Q: What is the target?

A: An Immunity protein 35 domain-containing protein from Thermomonosporaceae, possibly just one domain of it.

Q: Here is its sequence: MAKIESPDLGDQETRARLRRLLDRLKDDLGPAIEVQDDDGDWWMAWVTPTRPGALGFGWIYRGDIIFQLDVGGVRWELGRTPEDLDFIEKITQALIDGRVYSIQAPHRVRVVVTLPDGSRETSTTNTGLRGCLPLPFWTRWGQRTRHVPYR

And the starting design, a helical minibinder: DEEEEEEEQEEIARMFEESKQFLRRKQRELEESVRENNEKAKELVKELKQRMEEEFERMRRSLGHHLHRSDVYSFFFDLWKHLIEVKRKVDKQ

A model of the two together, with the target as the first chain:
Amino acid sequence: MAKIESPDLGDQETRARLRRLLDRLKDDLGPAIEVQDDDGDWWMAWVTPTRPGALGFGWIYRGDIIFQLDVGGVRWELGRTPEDLDFIEKITQALIDGRVYSIQAPHRVRVVVTLPDGSRETSTTNTGLRGCLPLPFWTRWGQRTRHVPYR
Amino acid sequence: DEEEEEEEQEEIARMFEESKQFLRRKQRELEESVRENNEKAKELVKELKQRMEEEFERMRRSLGHHLHRSDVYSFFFDLWKHLIEVKRKVDKQ
Repeated sequence: MAKIESPDLGDQETRARLRRLLDRLKDDLGPAIEVQDDDGDWWMAWVTPTRPGALGFGWIYRGDIIFQLDVGGVRWELGRTPEDLDFIEKITQALIDGRVYSIQAPHRVRVVVTLPDGSRETSTTNTGLRGCLPLPFWTRWGQRTRHVPYR
Repeated sequence: DEEEEEEEQEEIARMFEESKQFLRRKQRELEESVRENNEKAKELVKELKQRMEEEFERMRRSLGHHLHRSDVYSFFFDLWKHLIEVKRKVDKQ
């Protein structure tokens, strides 16, 4: 039998899942976060932890999901499958728990996130055309930041 | 093909225009929320507006080059985060 790929969630269901995530965060974290969102054609949300050193995040939803961390423009470009939403929730939990560090060098940033199951997710963003220039072994000498838990 | 690329670039330009209009609306709402006698907050909002318009022009000039959808998203996220930060500072005034 061929594998069955999960279909995309509808627009209403995707918005509902993201809204439930935000509501759960507000309930669980209370004053430890500030949430800014504007749920229109472009639904943008941003979660800012109040604790210094904690790493914030947000998204843009307009048919697909751009999920971004508050360091150097590091992001994932996702669809709206159930797996994409699960990914957002897992990364969010890892950020809340402080299971994330970043490495910064000129014109590039890498983030390493340890998910609840112990697996690691990495995303690297280069800024501008200068970010295309090779920097040998930059992840060994780049500035490392261990981000703290939200509470 | 060339027609498909032209259609994508037109959509990217529409996305840019929509994001620009959204950011301008949010900046205007922030500006209107500032008390008349709060000079520190007024200066913060003025600086925000100037930076936003500079970034809008920079992005507009880039439309003459092949852009990706993610370029618009990055542009928008950067300005939205800056607007949120300015709003936070204004609320503390």

What is the site like?

A: The target's strands and loops present hydrophobic side chains, including Trp42, Met44, Trp46 and Ile60, alongside charged ones such as Asp38 and Arg75. All structures and binding effects here are computational predictions, not experimental measurements. Each step is compared with the parent, the best design so far.

Q: Say we make the swaps F77M and R88E. In the binder's third helix, Phe77 rests against the target's Trp46, Gly58, Trp59, Ile60 and Gln68, while Arg88 pairs with Glu34 and hydrogen-bonds to Thr48. Gain, loss or no real change?

A: A predicted loss, with no reliable placement of the binder. Losing the ring or reversing the charge could be responsible.

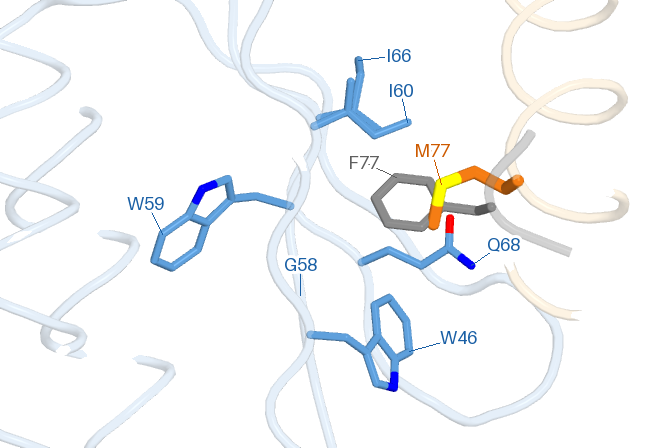
F77M near the target's Trp46, Ile60 and Gln68, with the old side chain gray, the new one orange and target residues blue. These views use one predicted model apiece and draw its polar contacts as dashes; the discussion ignores those that don't recur across predictions.

Q: Is R88F, which also removes those links to Glu34 and Thr48, stronger or weaker than the parent?

A: Neither, it is predicted to be about on par. Phe88 finds no lasting contact, so the salt bridge seems dispensable.

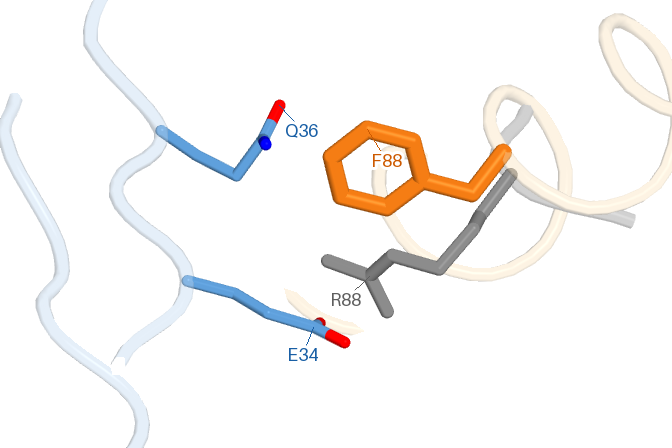
R88F near the target's Glu34 and Gln36, with the old binder overlaid on the new pose.

Q: The binder's loop residue Gly64 has no regular target contact. Is binding preserved with G64P?

A: Essentially preserved, in the prediction. Pro64 makes none either. The binder shifts, gaining and losing contacts around the target's Trp42 and Asp38, which may cancel out.

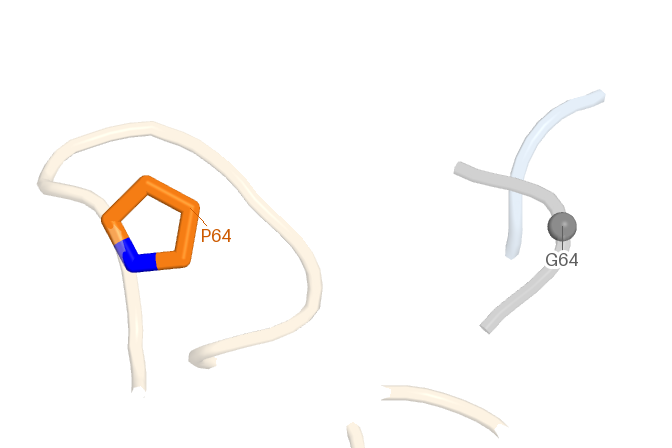
G64P, with the old binder overlaid on the new pose and no target residue close enough to draw.

Q: Phe76, in the binder's third helix, lies against the target's Met44 and Ile60. Is F76L likely to reinforce the interaction?

A: Yes, by a large predicted margin, and it becomes the parent. Leu76 keeps both partners and adds Trp42. As the pose shifts, the binder's Phe22 reaches Trp42, its Phe77 reaches Met44, and its Arg69 pairs with the target's Glu77. The smaller, branched side chain probably lets the hydrophobic surfaces fit together better.

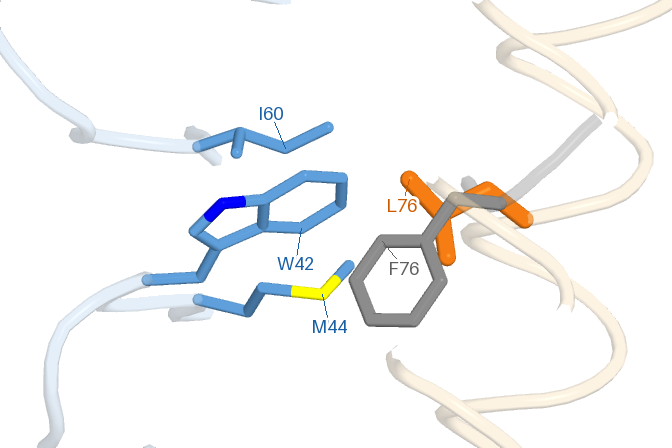
F76L with the target's Trp42, Met44 and Ile60.

Q: One turn away, the binder's Tyr73 covers the target's Ile60, Ile66 and Arg75. Does Y73L make a better binder?

A: No, a far worse one is predicted. Leu73 keeps only Arg75, the pose moves, and the binder's Trp80 loses Ala45 and Trp46. Leucine seems too short to reach the isoleucines.

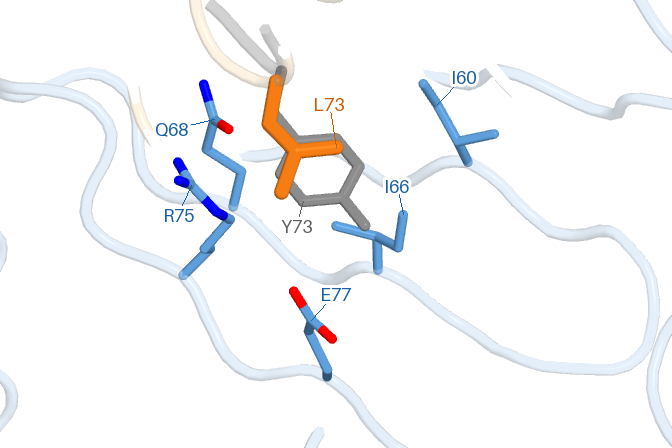
Y73L near the target's Ile60, Ile66 and Arg75.

Q: The binder's Phe77 now touches the target's Met44, Trp46, Trp59, Ile60 and Gln68. Say we introduce F77H: gain, loss or no real change?

A: A large predicted loss. His77 hydrogen-bonds to Trp46 and Gln68 but gives up Met44, Trp59 and Ile60. Those bonds apparently cannot make up for the lost hydrophobic contact.

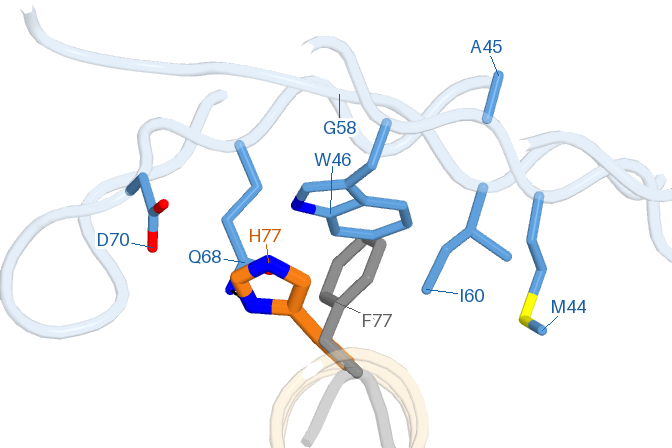
F77H among the target's Met44, Trp46, Ile60 and Gln68.

Q: Arg69, early in the binder's third helix, pairs with the target's Glu77 but sits near its like-charged Arg75. Is R69K stronger or weaker?

A: Weaker, as modelled. Lys69 holds no steady contact. It may keep an unwelcome charge near Arg75 without the compensating salt bridge.

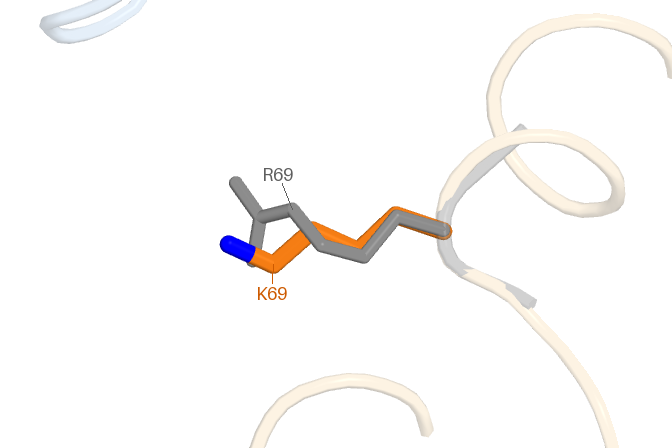
R69K, with the old binder overlaid on the new pose and no target residue near enough to show.

Q: Is binding preserved with F77H plus K81R? The binder's Phe77 fills the patch around Ile60, and its Lys81 leans on the target's Trp46.

A: No, it is predicted to fall sharply. Arg81 keeps Trp46 and pairs with Asp70, but His77 retains only Trp46. The histidine is the likely cause, given its effect alone.

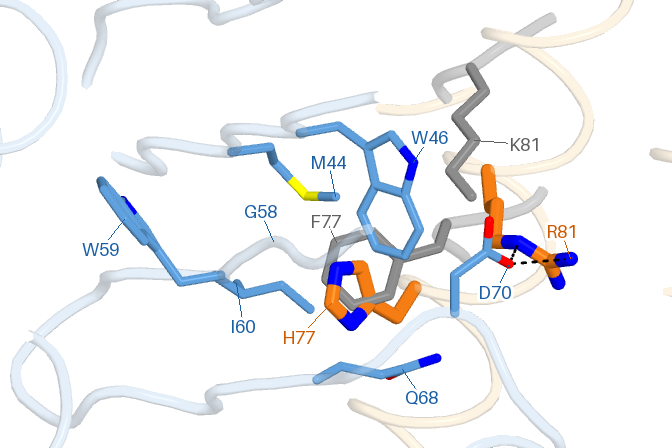
F77H and K81R near the target's Trp46, Ile60 and Asp70.

Q: In the binder's first helix, Lys26 lies against the target's Asp38 and forms a salt bridge with it. Is K26N likely to reinforce the interaction?

A: No, it is expected to undermine it badly. Asn26 still hydrogen-bonds to Asp38, suggesting that a short, neutral side chain is a poor substitute for a charge pair.

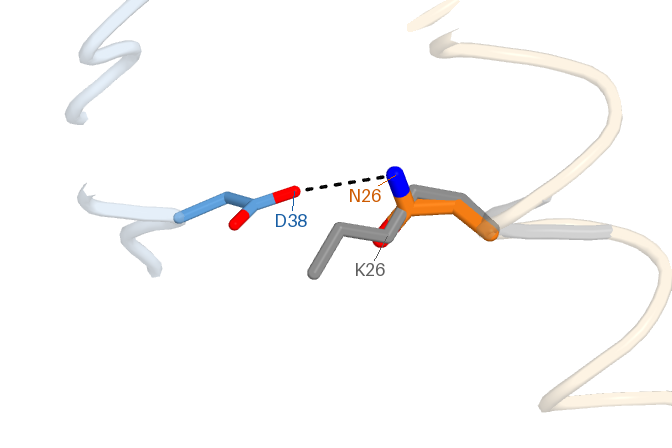
K26N with the target's Asp38, the old binder overlaid on the new pose.

Q: Do R58E and R69I make a better binder? Its Arg58, in the second helix, has no steady target contact, and its Arg69 sits by the target's Arg75 and Glu77.

A: Yes, the prediction improves, and both swaps join the parent. Glu58 makes no lasting contact, and Ile69 only grazes Arg75. The binder's Met15 gains Trp42, and its Ile84 gains Asp38. Relieving repulsion with Arg75 may outweigh the lost salt bridge, but neither swap can be credited alone.

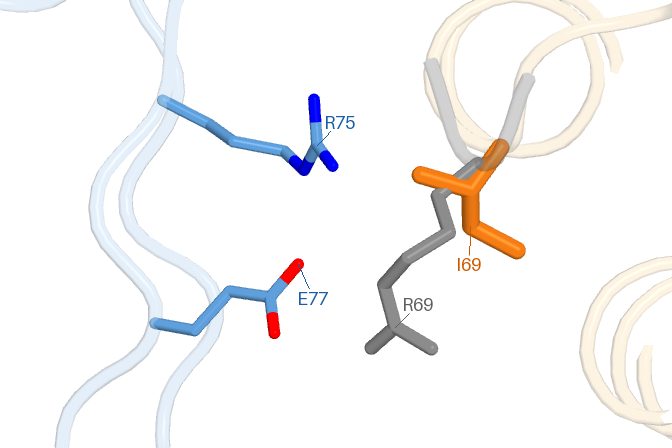
R69I near the target's Arg75 and Glu77.

Q: Say we put F77H into this parent, where Phe77 still spans the target's Met44, Trp46, Trp59, Ile60 and Gln68. Gain, loss or no real change?

A: A large computed loss. His77 touches only Trp46, and the binder's neighboring Leu76 loses Ile60. The polar ring appears to loosen the surrounding fit too.

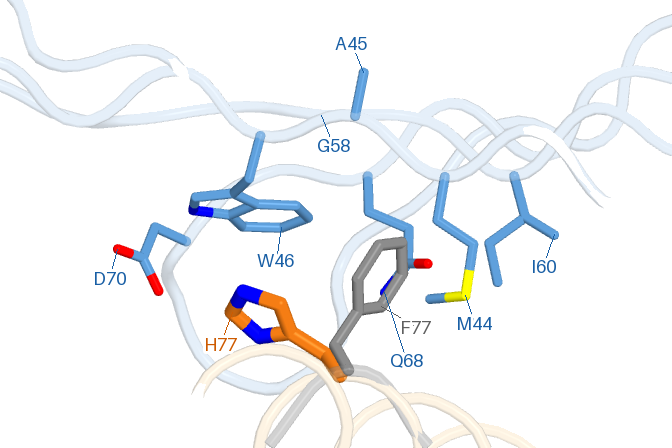
F77H beside the target's Met44, Trp46 and Ile60.

Q: The binder's first-helix Ser19 brushes the target's Trp42, and its Lys81 rests on Trp46. With S19G and K81R, is it stronger or weaker?

A: Much weaker, by prediction. Gly19 still brushes Trp42, and Arg81 adds a salt bridge to Asp70, but the binder's Leu76 loses Met44 and its Tyr73 loses Arg75. Glycine may destabilize the helix, though this step cannot separate the swaps.

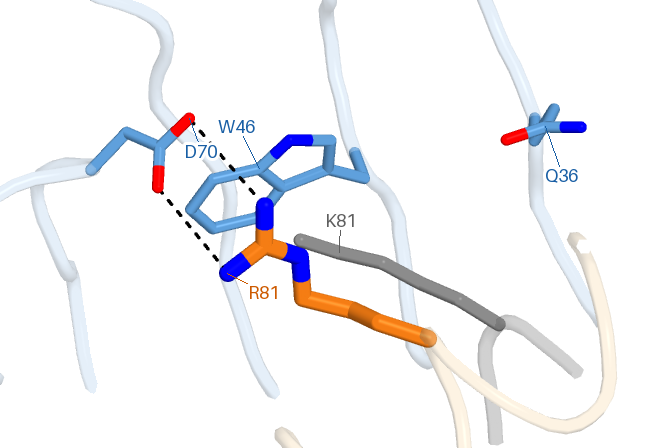
K81R near the target's Gln36, Trp46 and Asp70.

Q: Is binding preserved with K81R alone, replacing that lysine against Trp46?

A: Yes, essentially preserved in the model. Arg81 rests on Trp46 too, without the Asp70 bridge. Either long side chain seems to serve, pointing to Gly19, or the combination, as the previous step's trouble.

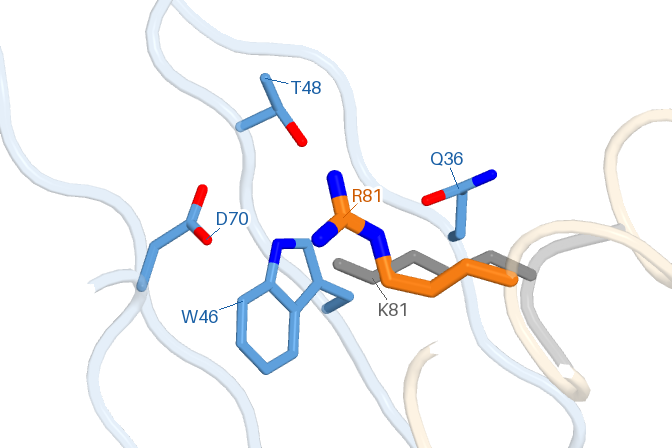
K81R with the target's Gln36, Trp46, Thr48 and Asp70.

Q: Are F77H and K81R together likely to reinforce this parent's interaction? The old residues both touch the target's Trp46, with Phe77 extending to Met44 and Ile60.

A: No, they are predicted to undermine it severely. His77 keeps only Trp46, and Arg81 trades Trp46 for Asp70. The single swaps implicate the histidine.

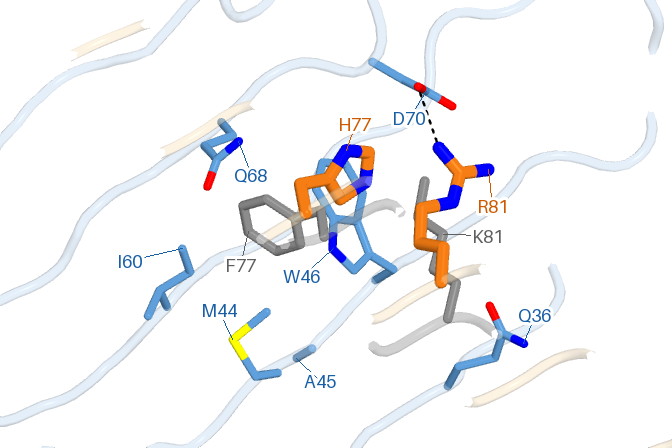
F77H and K81R around the target's Trp46, Ile60 and Asp70.

Q: Does F77H with I84Q make a better binder? Phe77 covers that same patch, while Ile84, further along the helix, meets the target's Gln36 and Asp38.

A: No, a far worse one in the prediction. His77 is confined to Trp46, with a hydrogen bond, and Gln84 keeps only Gln36. The histidine could explain the drop, leaving the glutamine's effect uncertain.

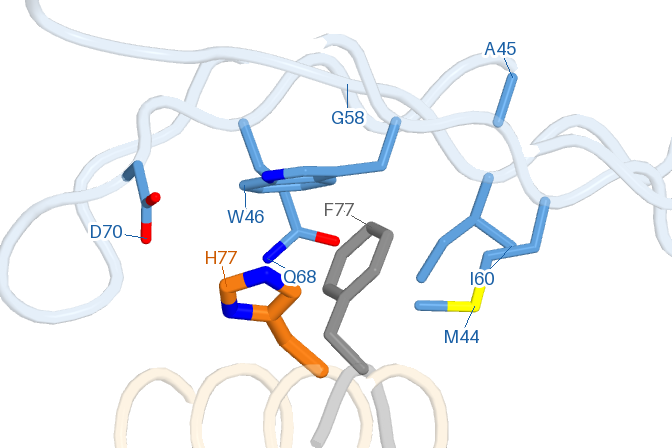
F77H near the target's Met44, Trp46 and Gln68.

Q: Say we make K26R, at the binder's salt bridge to the target's Asp38. Gain, loss or no real change?

A: No real change is predicted. Arg26 keeps the bridge, supporting the idea that positive charge matters here. The binder's Arg88 loses its links to Glu34 and Val35 at little apparent cost.

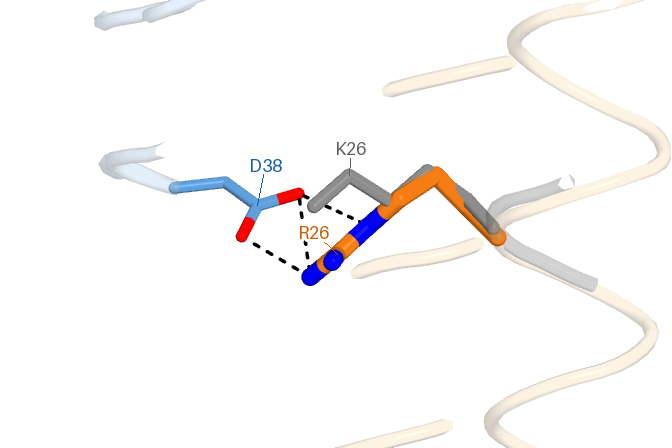
K26R with the target's Asp38.

Q: In the binder's third helix, Asp71 touches the target's Thr127 and hydrogen-bonds to the Gly128 backbone, while Ser74 skims Gln68 and Gly73. Is D71H with S74W stronger or weaker?

A: Predicted to be far weaker. His71 loses the hydrogen bond, Trp74 presses against Gly72, and the binder's His68 loses Thr127. The missing bond, the added bulk or both may unsettle this edge.

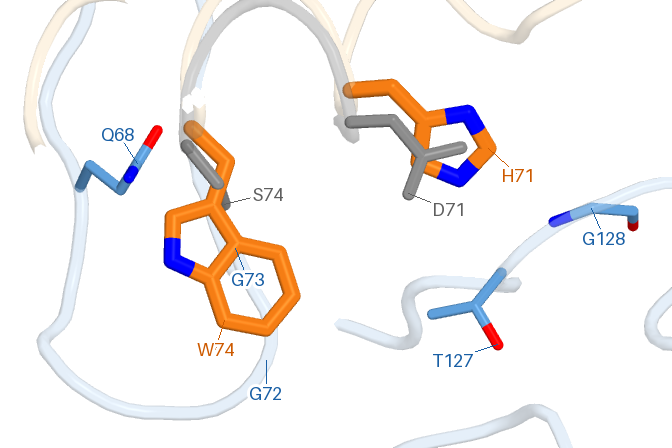
D71H and S74W near the target's Gln68, Gly72, Gly73, Thr127 and Gly128.

Q: Which design is best overall?

A: The one carrying F76L, R58E and R69I, predicted to bind far better than the start, with a confidently modelled interface: DEEEEEEEQEEIARMFEESKQFLRRKQRELEESVRENNEKAKELVKELKQRMEEEFEEMRRSLGHHLHISDVYSFLFDLWKHLIEVKRKVDKQ

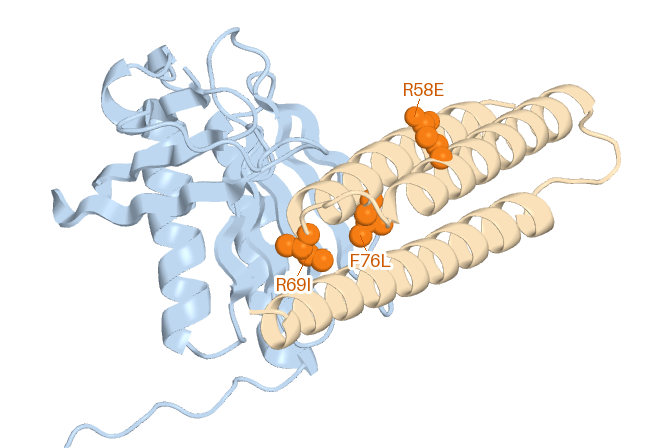
The final complex, with the target pale blue, the binder pale orange and side chains that differ from the start as orange spheres.

Q: What does this target want from a binder?

A: The predictions favor a hydrophobic face on the binder's third helix: Tyr73 reaching the target's Ile60 and Ile66, leucine rather than phenylalanine at 76, and Phe77 spanning Met44, Trp46 and Ile60. The binder's Trp80 and Phe22 also cover the site, though neither is varied here.

Around that core, they favor lysine or arginine at binder position 26, facing the target's Asp38, and Ile69 together with Glu58. Position 81 accepts lysine or arginine, and 88 tolerates phenylalanine. They disfavor histidine at 77, leucine at 73, asparagine at 26 and lysine at 69, as well as the pairs Met77 with Glu88, Gly19 with Arg81, and His71 with Trp74.